# Nanobody substitutions against an HNH domain-containing protein

Target, an HNH domain-containing protein from a marine sediment metagenome: MIPKPKKPKTKIYEPNIKTSLLDAKFSEVIRRRAIQKDNGDTFPAWKLLQCSHFIGRAKKSVRWDEDNASGLCGGCHMYFTAHPDEHTEFFKDRLGDKFDLLQARKHQIKPDKYLIYLHLDELLLECKKRIKEME

Starting nanobody (VHH): QVQLQESGGGLVQAGGSLRLSCAASGTSDEKYIMGWYRQAPGKQREWVAGIDFGGRTVYADFVKGRFTISRDNAKNTVFLQMNSLKPEDTAVYYCNRIRGTEDGTLDPWGKGTQVTVSS

Backbone model:
């Protein structure tokens, strides 16, 4: 009789500070990306946007995936929450051929718990780099 | 289709004030960010100020507290109160909606309203 394994001790490795910081920096990347530079945008417009995920943030395989997020005004964000079919069509139109690739990525097996820690640091550094390039 | 009409421009002495208006017509969905932009002769169009549906505002650094954006959601109208005007504020002023899409798509530009500040 094989005993049931205990739940893993993943909470010891859950870097709440790093996850929160990564979420904030990722959101800033997405909101800055949504604003075209030739609109005379020296800064301020992206602060009015919200980062909207297509596949929910609980799906860690795509939580910080740039194809899984769009910078939306508050009105558009509320509208898509109430109209999921139109939200799907918005992402299909935006992503084109990449839409099916995103859907496949949400089902990918998560990396090893110990590698998640290193991966979060790499993502955070990449977000900071992209923000500096868009400043 | 949304149509945007700017008004309220004119000729004013340095230090003076103007109030610009932006009326939107056509669509009934008004939960977008509204922005004011300007284009001086020989320069690229630049963003001046923005306001979201909830009234949060952002301003370009050159505004330095001189301009105030506001909106009347019932009238579908956005305003730009411009005080302490300087000759370098001379430009055609435009309003537009900011859709907050990946490509930052805007509606077609209107004719704008001319602001001329004499020294």
């Amino acid at each position: 009789m094989i005993p049931k394994p205990k739940k893993p001790k993943t909470k010891i490795y859950e870097p709440n500070i790093k996850t929160s910081l990564l979420d904030a920096k990722f959101s800033e990347v997405i909101r800055r990306r949504a604003i075209q530079k030739d609109n005379g945008d020296t800064f301020p417009a992206w602060k009015l946007l919200q980062c909207s995920h297509f596949i929910g943030r609980a799906k860690k395989s795509v939580r910080w995936d740039e194809d899984n997020a769009s910078g939306l005004c508050g009105g558009c964000h509320m509208y898509f929450t109430a109209h999921p079919d139109e939200h799907t069509e918005f992402f299909k139109d935006r992503l084109g051929d990449k839409f099916d690739l995103l859907q496949a990525r949400k089902h990918q097996i998560k990396p090893d718990k110990y590698l998640i820690y290193l991966h979060l640091d790499e993502l955070l550094l990449e977000c900071k780099k992209r923000i500096k390039e868009m400043e | 289709q949304v149509q945007l009409q700017e008004s309220g421009g004119g000729l004013v002495q340095a230090g003076g004030s103007l109030r610009l208006s932006c009326a939107a017509s056509g669509t009934s969905d008004e939960k977008y960010i509204m922005g004011w932009y300007r284009q001086a002769p020989g320069k690229q169009r630049e963003w001046v100020a923005g306001i979201d549906f909830g009234g949060r505002t952002v301003y370009a650094d050159f505004v330095k507290g001189r301009f105030t954006i506001s909106r009347d959601n019932a009238k579908n109208t956005v305003f730009l109160q411009m005080n302490s005007l300087k000759p370098e504020d001379t430009a055609v002023y435009y309003c537009n909606r900011i859709r907050g899409t990946e490509d930052g798509t805007l509606d077609p530009w209107g004719k704008g309203t001319q602001v001329t500040v004499s020294s």

Numbering runs sequentially along each chain and follows no antibody scheme. All structures and binding effects are computed rather than measured, so they may be mistaken.

The target site spans helices, strands and loops, mixing nonpolar residues such as Phe43, Ala45, Leu48 and Leu49 with charged ones such as Arg33, Asp41 and Arg94. At the start, the binder's CDR1 and CDR2 loops meet target Leu48 through Ile33, Arg56 and Val58. In CDR3, binder Glu102 forms salt bridges with target Arg33 and Arg94.

## Round 1: Ile98→Tyr

With Ile98→Tyr in CDR3, the design ranks far higher than the start and becomes the running best. Isoleucine rests against target Ala45 alone. Tyrosine keeps that contact, reaches target Ile35 and Phe43, and hydrogen bonds to Asp41. Its ring probably fills a nonpolar space while its hydroxyl meets the polar edge. Elsewhere, binder Ile33 and Tyr37 gain contact with target Phe43, and binder Glu102 bonds to the backbone of target Gly71, though binder Lys31 leaves target Gly75.

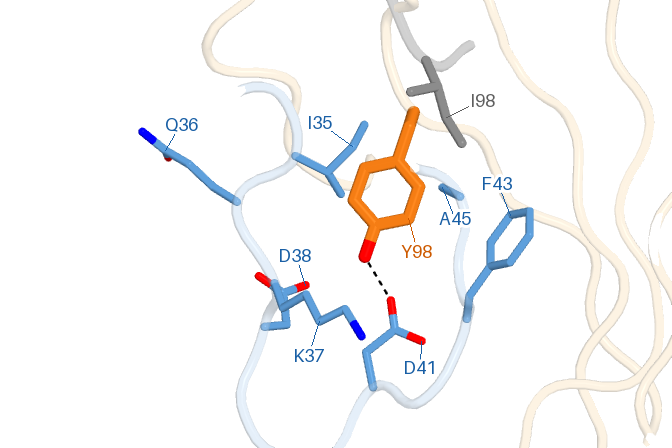
Ile98→Tyr, with the old side chain in gray, the new one in orange, and target residues including Ile35, Asp41, Phe43 and Ala45 in blue. In every panel, a dashed line is a polar contact in that particular model; only those that persist from model to model count as bonds in the text.

## Round 2: Gly100→Lys

Gly100→Lys in CDR3 makes the design far less likely to bind, by the model, and is dropped. Glycine forms a backbone-to-backbone hydrogen bond with target Cys73. The lysine variant has no reliable placement, so its contacts are unknown, but such a close backbone approach may leave little room for a side chain.

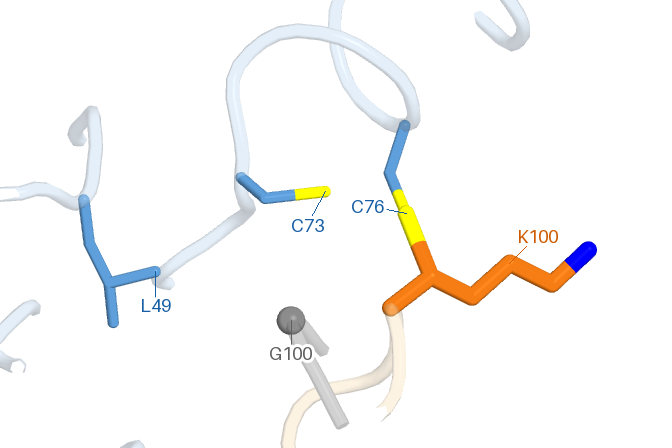
Gly100→Lys beside target Leu49, Cys73 and Cys76.

## Round 3: Gly100→Trp

Gly100→Trp ranks far lower than the running best, so glycine stays. The model cannot settle on a bound arrangement. Since an aromatic ring fares as poorly as a charged chain, the likely difficulty near target Cys73 is bulk or the loss of glycine's backbone freedom.

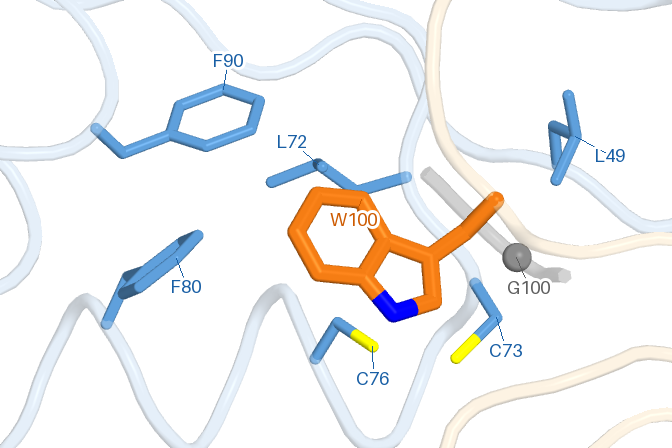
Gly100→Trp with target Leu72, Cys73, Phe80 and Phe90.

## Round 4: Gly35→Arg, Tyr98→Phe, Glu102→Arg

Gly35→Arg in CDR1, with Tyr98→Phe and Glu102→Arg in CDR3, ranks lower and is not kept. The binder shifts, and its Arg35 lies against target Phe43. Phenylalanine touches target Ala45 and Leu49 but has no hydroxyl for Asp41. Binder Arg102 meets target Phe90, giving up glutamate's salt bridge to Arg33 and hydrogen bonds to Ser70 and Gly71. A positive charge plausibly suits this arginine-lined patch poorly, although no substitution is isolated here.

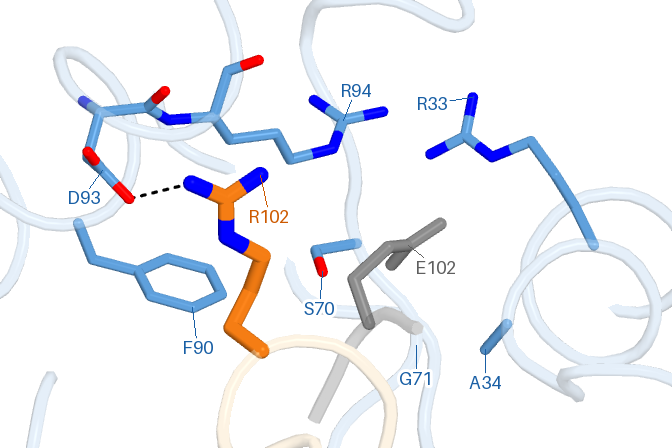
Glu102→Arg among target Arg33, Ser70, Gly71, Phe90 and Arg94.

## Round 5: Asp52→Ile, Tyr98→Lys, Gly100→Ser

Combining Asp52→Ile in CDR2 with Tyr98→Lys and Gly100→Ser gives a design that ranks far lower, and the running best stands. No dependable complex emerges. Binder Asp52 only grazes target Leu48 beforehand, so the likelier costs are removing the tyrosine ring and disturbing the backbone bond to target Cys73.

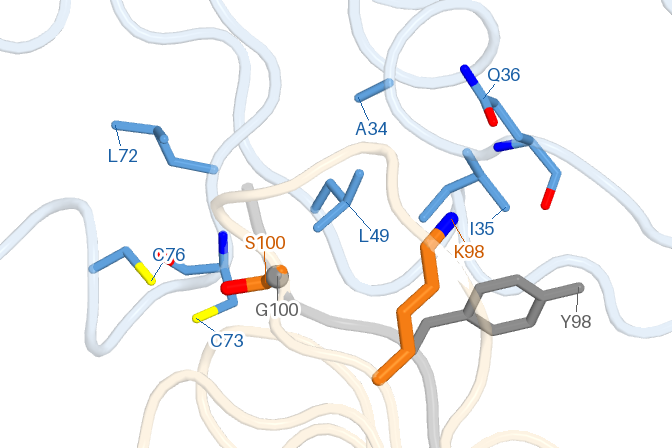
Tyr98→Lys and Gly100→Ser laid onto the earlier design's pose, near target Ile35, Leu49 and Cys73.

## Round 6: Arg56→Ile, Val58→Ala, Tyr98→Ile

Arg56→Ile and Val58→Ala in CDR2, plus the reversion Tyr98→Ile, leave the design far less likely to bind, by the model. None is kept. Binder Ile56 loses arginine's hydrogen bond to the backbone of target Leu48 and hardly reaches that residue, while Ala58 still touches it. Of tyrosine's partners, binder Ile98 retains only target Phe43. The binder also shifts, and its Gly104 and Thr105 release target Gln36, so the loss seems spread across the loops.

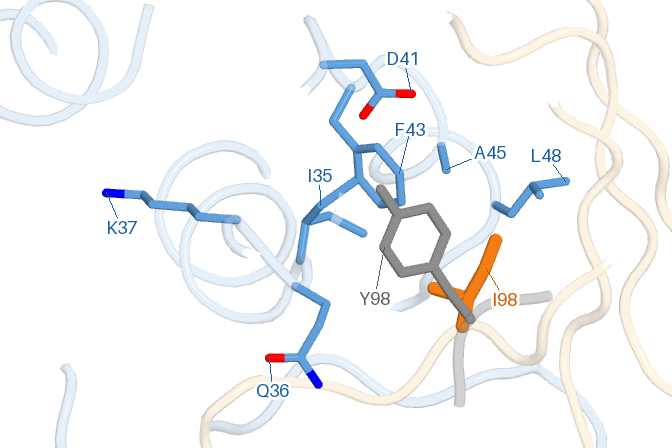
Tyr98→Ile with target Ile35, Asp41, Phe43 and Ala45.

## Round 7: Gly100→Tyr

The Gly100→Tyr variant ranks far lower and is set aside. Tyrosine lies against target Gly71 and Leu72 and hydrogen bonds to the Gly71 backbone. However, the backbone bond to target Cys73 disappears, and binder Thr101 loses target Leu72. The new contacts apparently cannot replace the close fit that glycine allows.

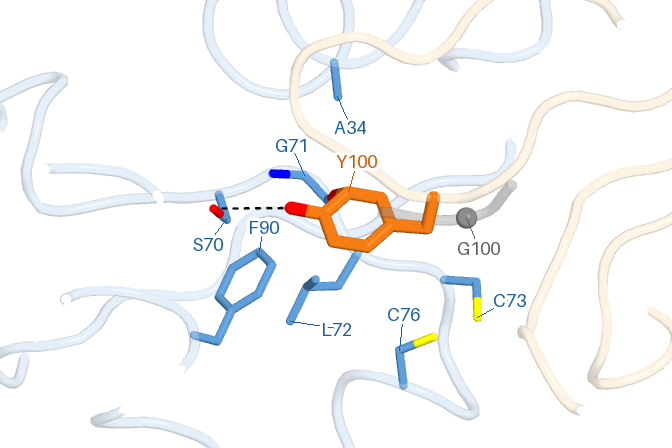
Gly100→Tyr beside target Gly71, Leu72 and Cys73.

## Round 8: Gly35→Tyr, Gly100→Asp, Gly104→Asn

Together, Gly35→Tyr in CDR1 and Gly100→Asp and Gly104→Asn in CDR3 rank far lower, so the glycines remain. The variant's position on the target is unresolved. In the running best, binder Gly35 skims target Phe43, Gly100 bonds to target Cys73, and Gly104 pairs its backbone with those of target Ala34 and Gln36. Added side chains could crowd any of these approaches.

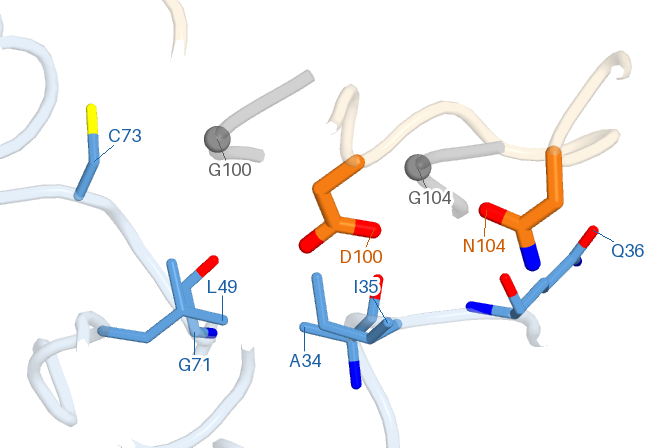
Gly100→Asp and Gly104→Asn laid onto the earlier design's pose, near target Ala34, Gln36 and Cys73.

## Round 9: Val58→Tyr

After Val58→Tyr in CDR2, the design is far less likely to bind, by the model, and valine is retained. Valine makes a compact nonpolar contact with target Leu48. Tyrosine may be too large for that spot, but there is no trustworthy structure to confirm it.

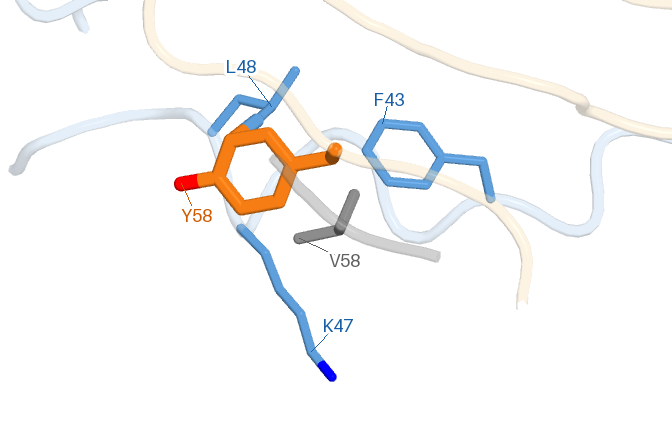
Val58→Tyr with target Phe43, Lys47 and Leu48.

## Round 10: Asp52→Glu, Phe53→Met, Thr57→Met

The CDR2 substitutions Asp52→Glu, Phe53→Met and Thr57→Met rank higher, and all three enter the running best. Where aspartate only brushes target Leu48, the longer glutamate rests against it and hydrogen bonds to the backbone of target Gly74. Binder position 53 has no steady target contact with either side chain, and position 57 stays at the fringe of target Leu48. Binder Lys31 gains target Cys73. Glutamate's extra reach is a plausible explanation, but its effect cannot be separated from that of the methionines.

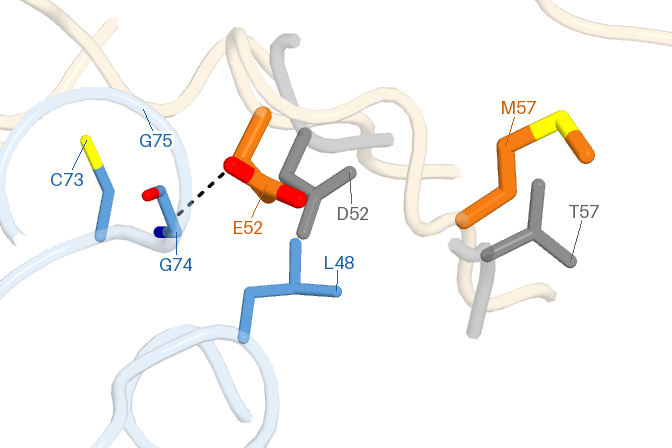
Asp52→Glu and Thr57→Met near target Leu48, Cys73, Gly74 and Gly75.

## Round 11: Ile51→Pro

Ile51→Pro in CDR2 ranks far lower than the new running best and is discarded. Isoleucine scarcely meets target Leu48, and the variant cannot be placed reliably, so contacts do not explain the result. Proline lacks a backbone NH and restricts the chain, which may distort the start of CDR2.

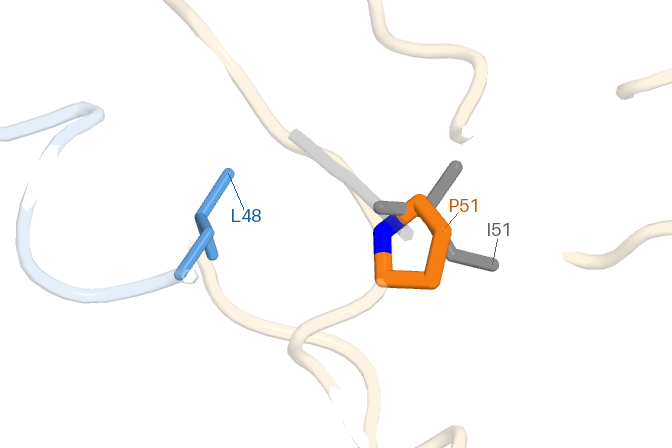
Ile51→Pro with target Leu48.

## Round 12: Tyr98→Leu

Tyr98→Leu leaves the design far less likely to bind, by the model, so tyrosine stays. Leucine holds on to target Phe43 and Ala45 but loses Ile35, Lys37 and the hydrogen bond to Asp41. In the binder's framework, Tyr37 also loses its bond to target Asp41, and Trp47 its packing against target Thr42. This single substitution suggests that nonpolar character is not enough here without tyrosine's reach and polar tip.

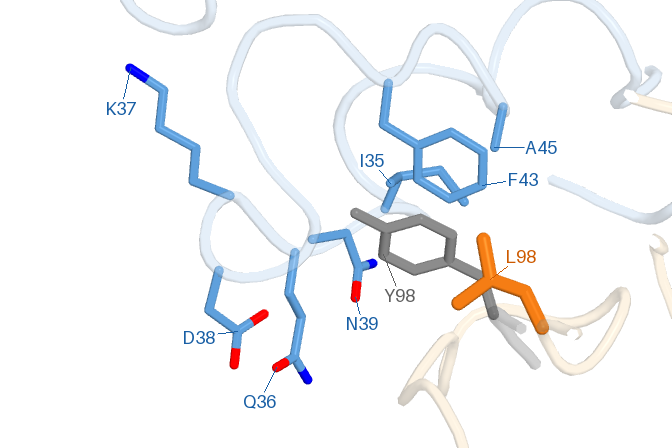
Tyr98→Leu among target Ile35, Lys37, Phe43 and Ala45.

## Round 13: Ile33→Leu, Gly54→Arg, Tyr98→Asn

With Ile33→Leu, Gly54→Arg and Tyr98→Asn, one in each CDR, the design ranks far lower and is not carried forward. Its binding geometry is uncertain. In the running best, binder Ile33 sits among target Phe43, Ala45, Leu48 and Leu49, while binder Gly54 just brushes target Gly75. Leucine's different branching may fit that patch less well, and asparagine is probably too short and polar to stand in for tyrosine.

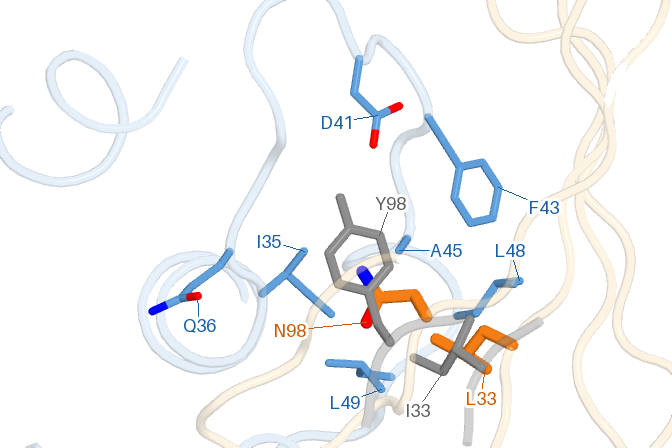
Ile33→Leu and Tyr98→Asn with target Asp41, Phe43, Ala45, Leu48 and Leu49.

## Round 14: Val58→Ala

On its own, Val58→Ala ranks far lower, leaving the running best unchanged. Alanine still touches target Leu48, so the local contact does not readily explain so large a drop. Farther away, binder Tyr37 loses target Asp41 and binder Lys31 trades target Cys73 for Tyr79, while binder Ile33 and Tyr98 gain contacts. With both alanine and tyrosine faring poorly, valine's intermediate size may matter.

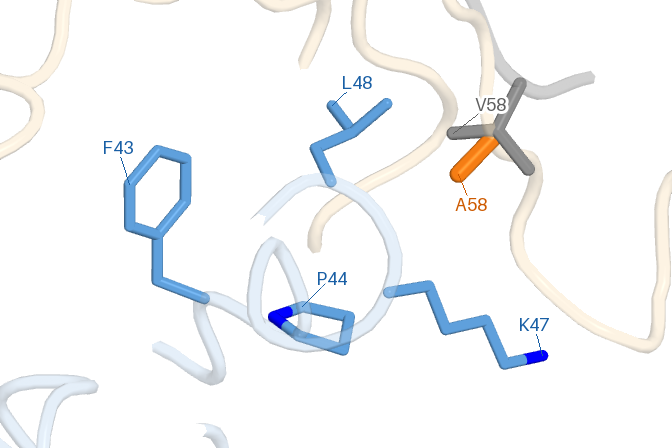
Val58→Ala beside target Phe43, Pro44, Lys47 and Leu48.

## Round 15: Tyr98→Leu, Thr101→Gly, Glu102→Asp

A CDR3 carrying Tyr98→Leu, Thr101→Gly and Glu102→Asp makes the design far less likely to bind, by the model, and is not adopted. No convincing complex is predicted. Glycine removes the threonine side chain that meets target Leu72 and Cys76, and aspartate may fall short of target Arg33 and Ser70. Tyr98→Leu is already costly alone, so the other two remain hard to judge.

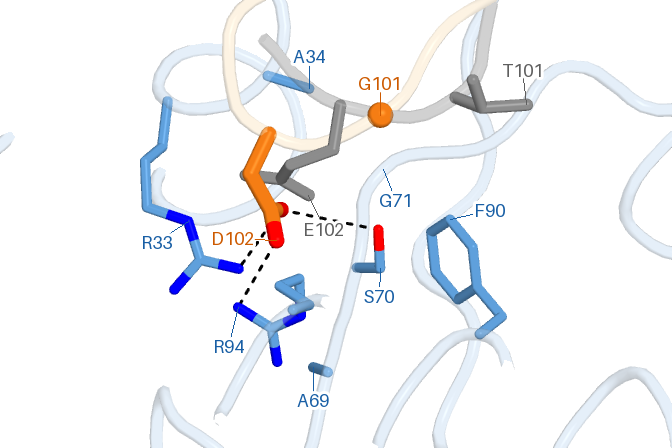
Glu102→Asp and Thr101→Gly near target Arg33, Ser70, Gly71 and Arg94.

## Round 16: Gly35→His, Asp103→Tyr, Leu106→Phe

Gly35→His in CDR1, joined by Asp103→Tyr and Leu106→Phe in CDR3, ranks far lower and is dropped. Beforehand, binder Asp103 shares a backbone hydrogen bond with target Ala34, and binder Leu106 leans on target Asp38. Each substitution adds a ring and could crowd the interface, but the variant's placement is too uncertain to tell.

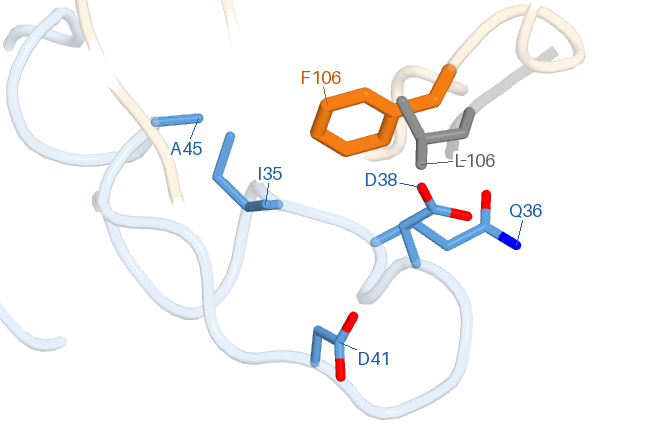
Leu106→Phe with target Ile35, Gln36, Asp38 and Asp41.

## Round 17: Ile33→Val, Tyr98→Trp, Asp103→Tyr

The set Ile33→Val, Tyr98→Trp and Asp103→Tyr ranks far lower, and the running best holds. The model finds no clear binding arrangement. Valine offers less surface to the patch around target Leu48, while tryptophan is broader than tyrosine and lacks its hydroxyl for target Asp41. Either could contribute, as could the added bulk at binder position 103.

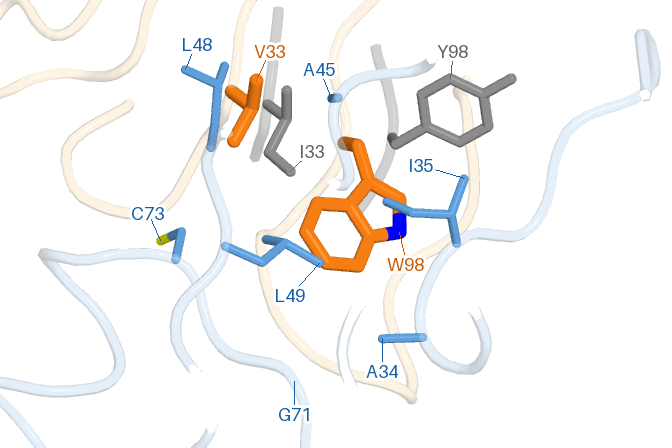
Tyr98→Trp and Ile33→Val near target Ile35, Ala45, Leu48 and Leu49.

## Round 18: Tyr98→Ile, Thr101→Ile, Gly104→Ala

With Tyr98→Ile, Thr101→Ile and Gly104→Ala in CDR3, the design is far less likely to bind, by the model, and is not kept. Binder Ile101 finds nonpolar partners in target Leu72, Phe80 and Phe90. However, binder Ile98 keeps only target Phe43, binder Ala104 loses the backbone bonds to target Ala34 and Gln36, and binder Tyr37 releases target Asp41. These losses appear to outweigh any benefit from the new packing.

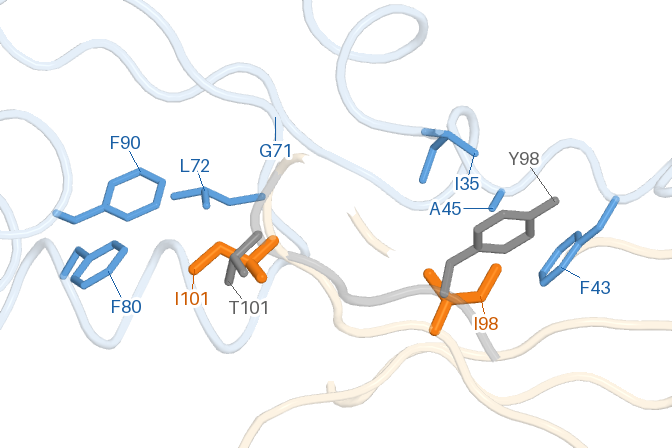
Tyr98→Ile and Thr101→Ile with target Phe43, Leu72, Phe80 and Phe90.

## The resulting design

The overall best is the round 10 design, carrying Asp52→Glu, Phe53→Met, Thr57→Met and Ile98→Tyr. It ranks far higher than the start, and its interface is predicted with moderate confidence.

Final sequence: QVQLQESGGGLVQAGGSLRLSCAASGTSDEKYIMGWYRQAPGKQREWVAGIEMGGRMVYADFVKGRFTISRDNAKNTVFLQMNSLKPEDTAVYYCNRYRGTEDGTLDPWGKGTQVTVSS

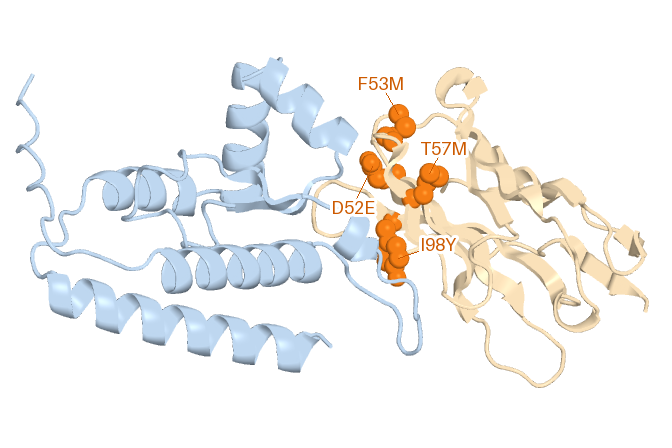
The whole final complex, with the target in pale blue, the binder in pale orange, and side chains that differ from the start as orange spheres.

## What this target wants from a binder

The predictions most clearly favor tyrosine at binder position 98, where it lies against target Ile35, Lys37, Phe43 and Ala45 and hydrogen bonds to Asp41. They also favor a CDR3 that runs backbone to backbone with the target, with binder Gly100 at target Cys73 and binder Gly104 at target Ala34 and Gln36. Binder Glu102 supplies an acidic partner for target Arg33. The evidence for positions 102 and 104 comes only from combined substitutions.

Around target Leu48, the predictions favor medium-sized, branched nonpolar side chains: valine at binder position 58 and, less certainly, isoleucine at 33. Binder Glu52, which reaches the backbone of target Gly74, is favored as part of a set with Met53 and Met57.

They argue against aliphatic residues at binder position 98, large side chains at 100, proline at 51, and either alanine or tyrosine at 58. More tentatively, they disfavor a positive charge at 102. Wherever new side-chain contacts come at the expense of CDR3's backbone hydrogen bonds, the design ranks lower.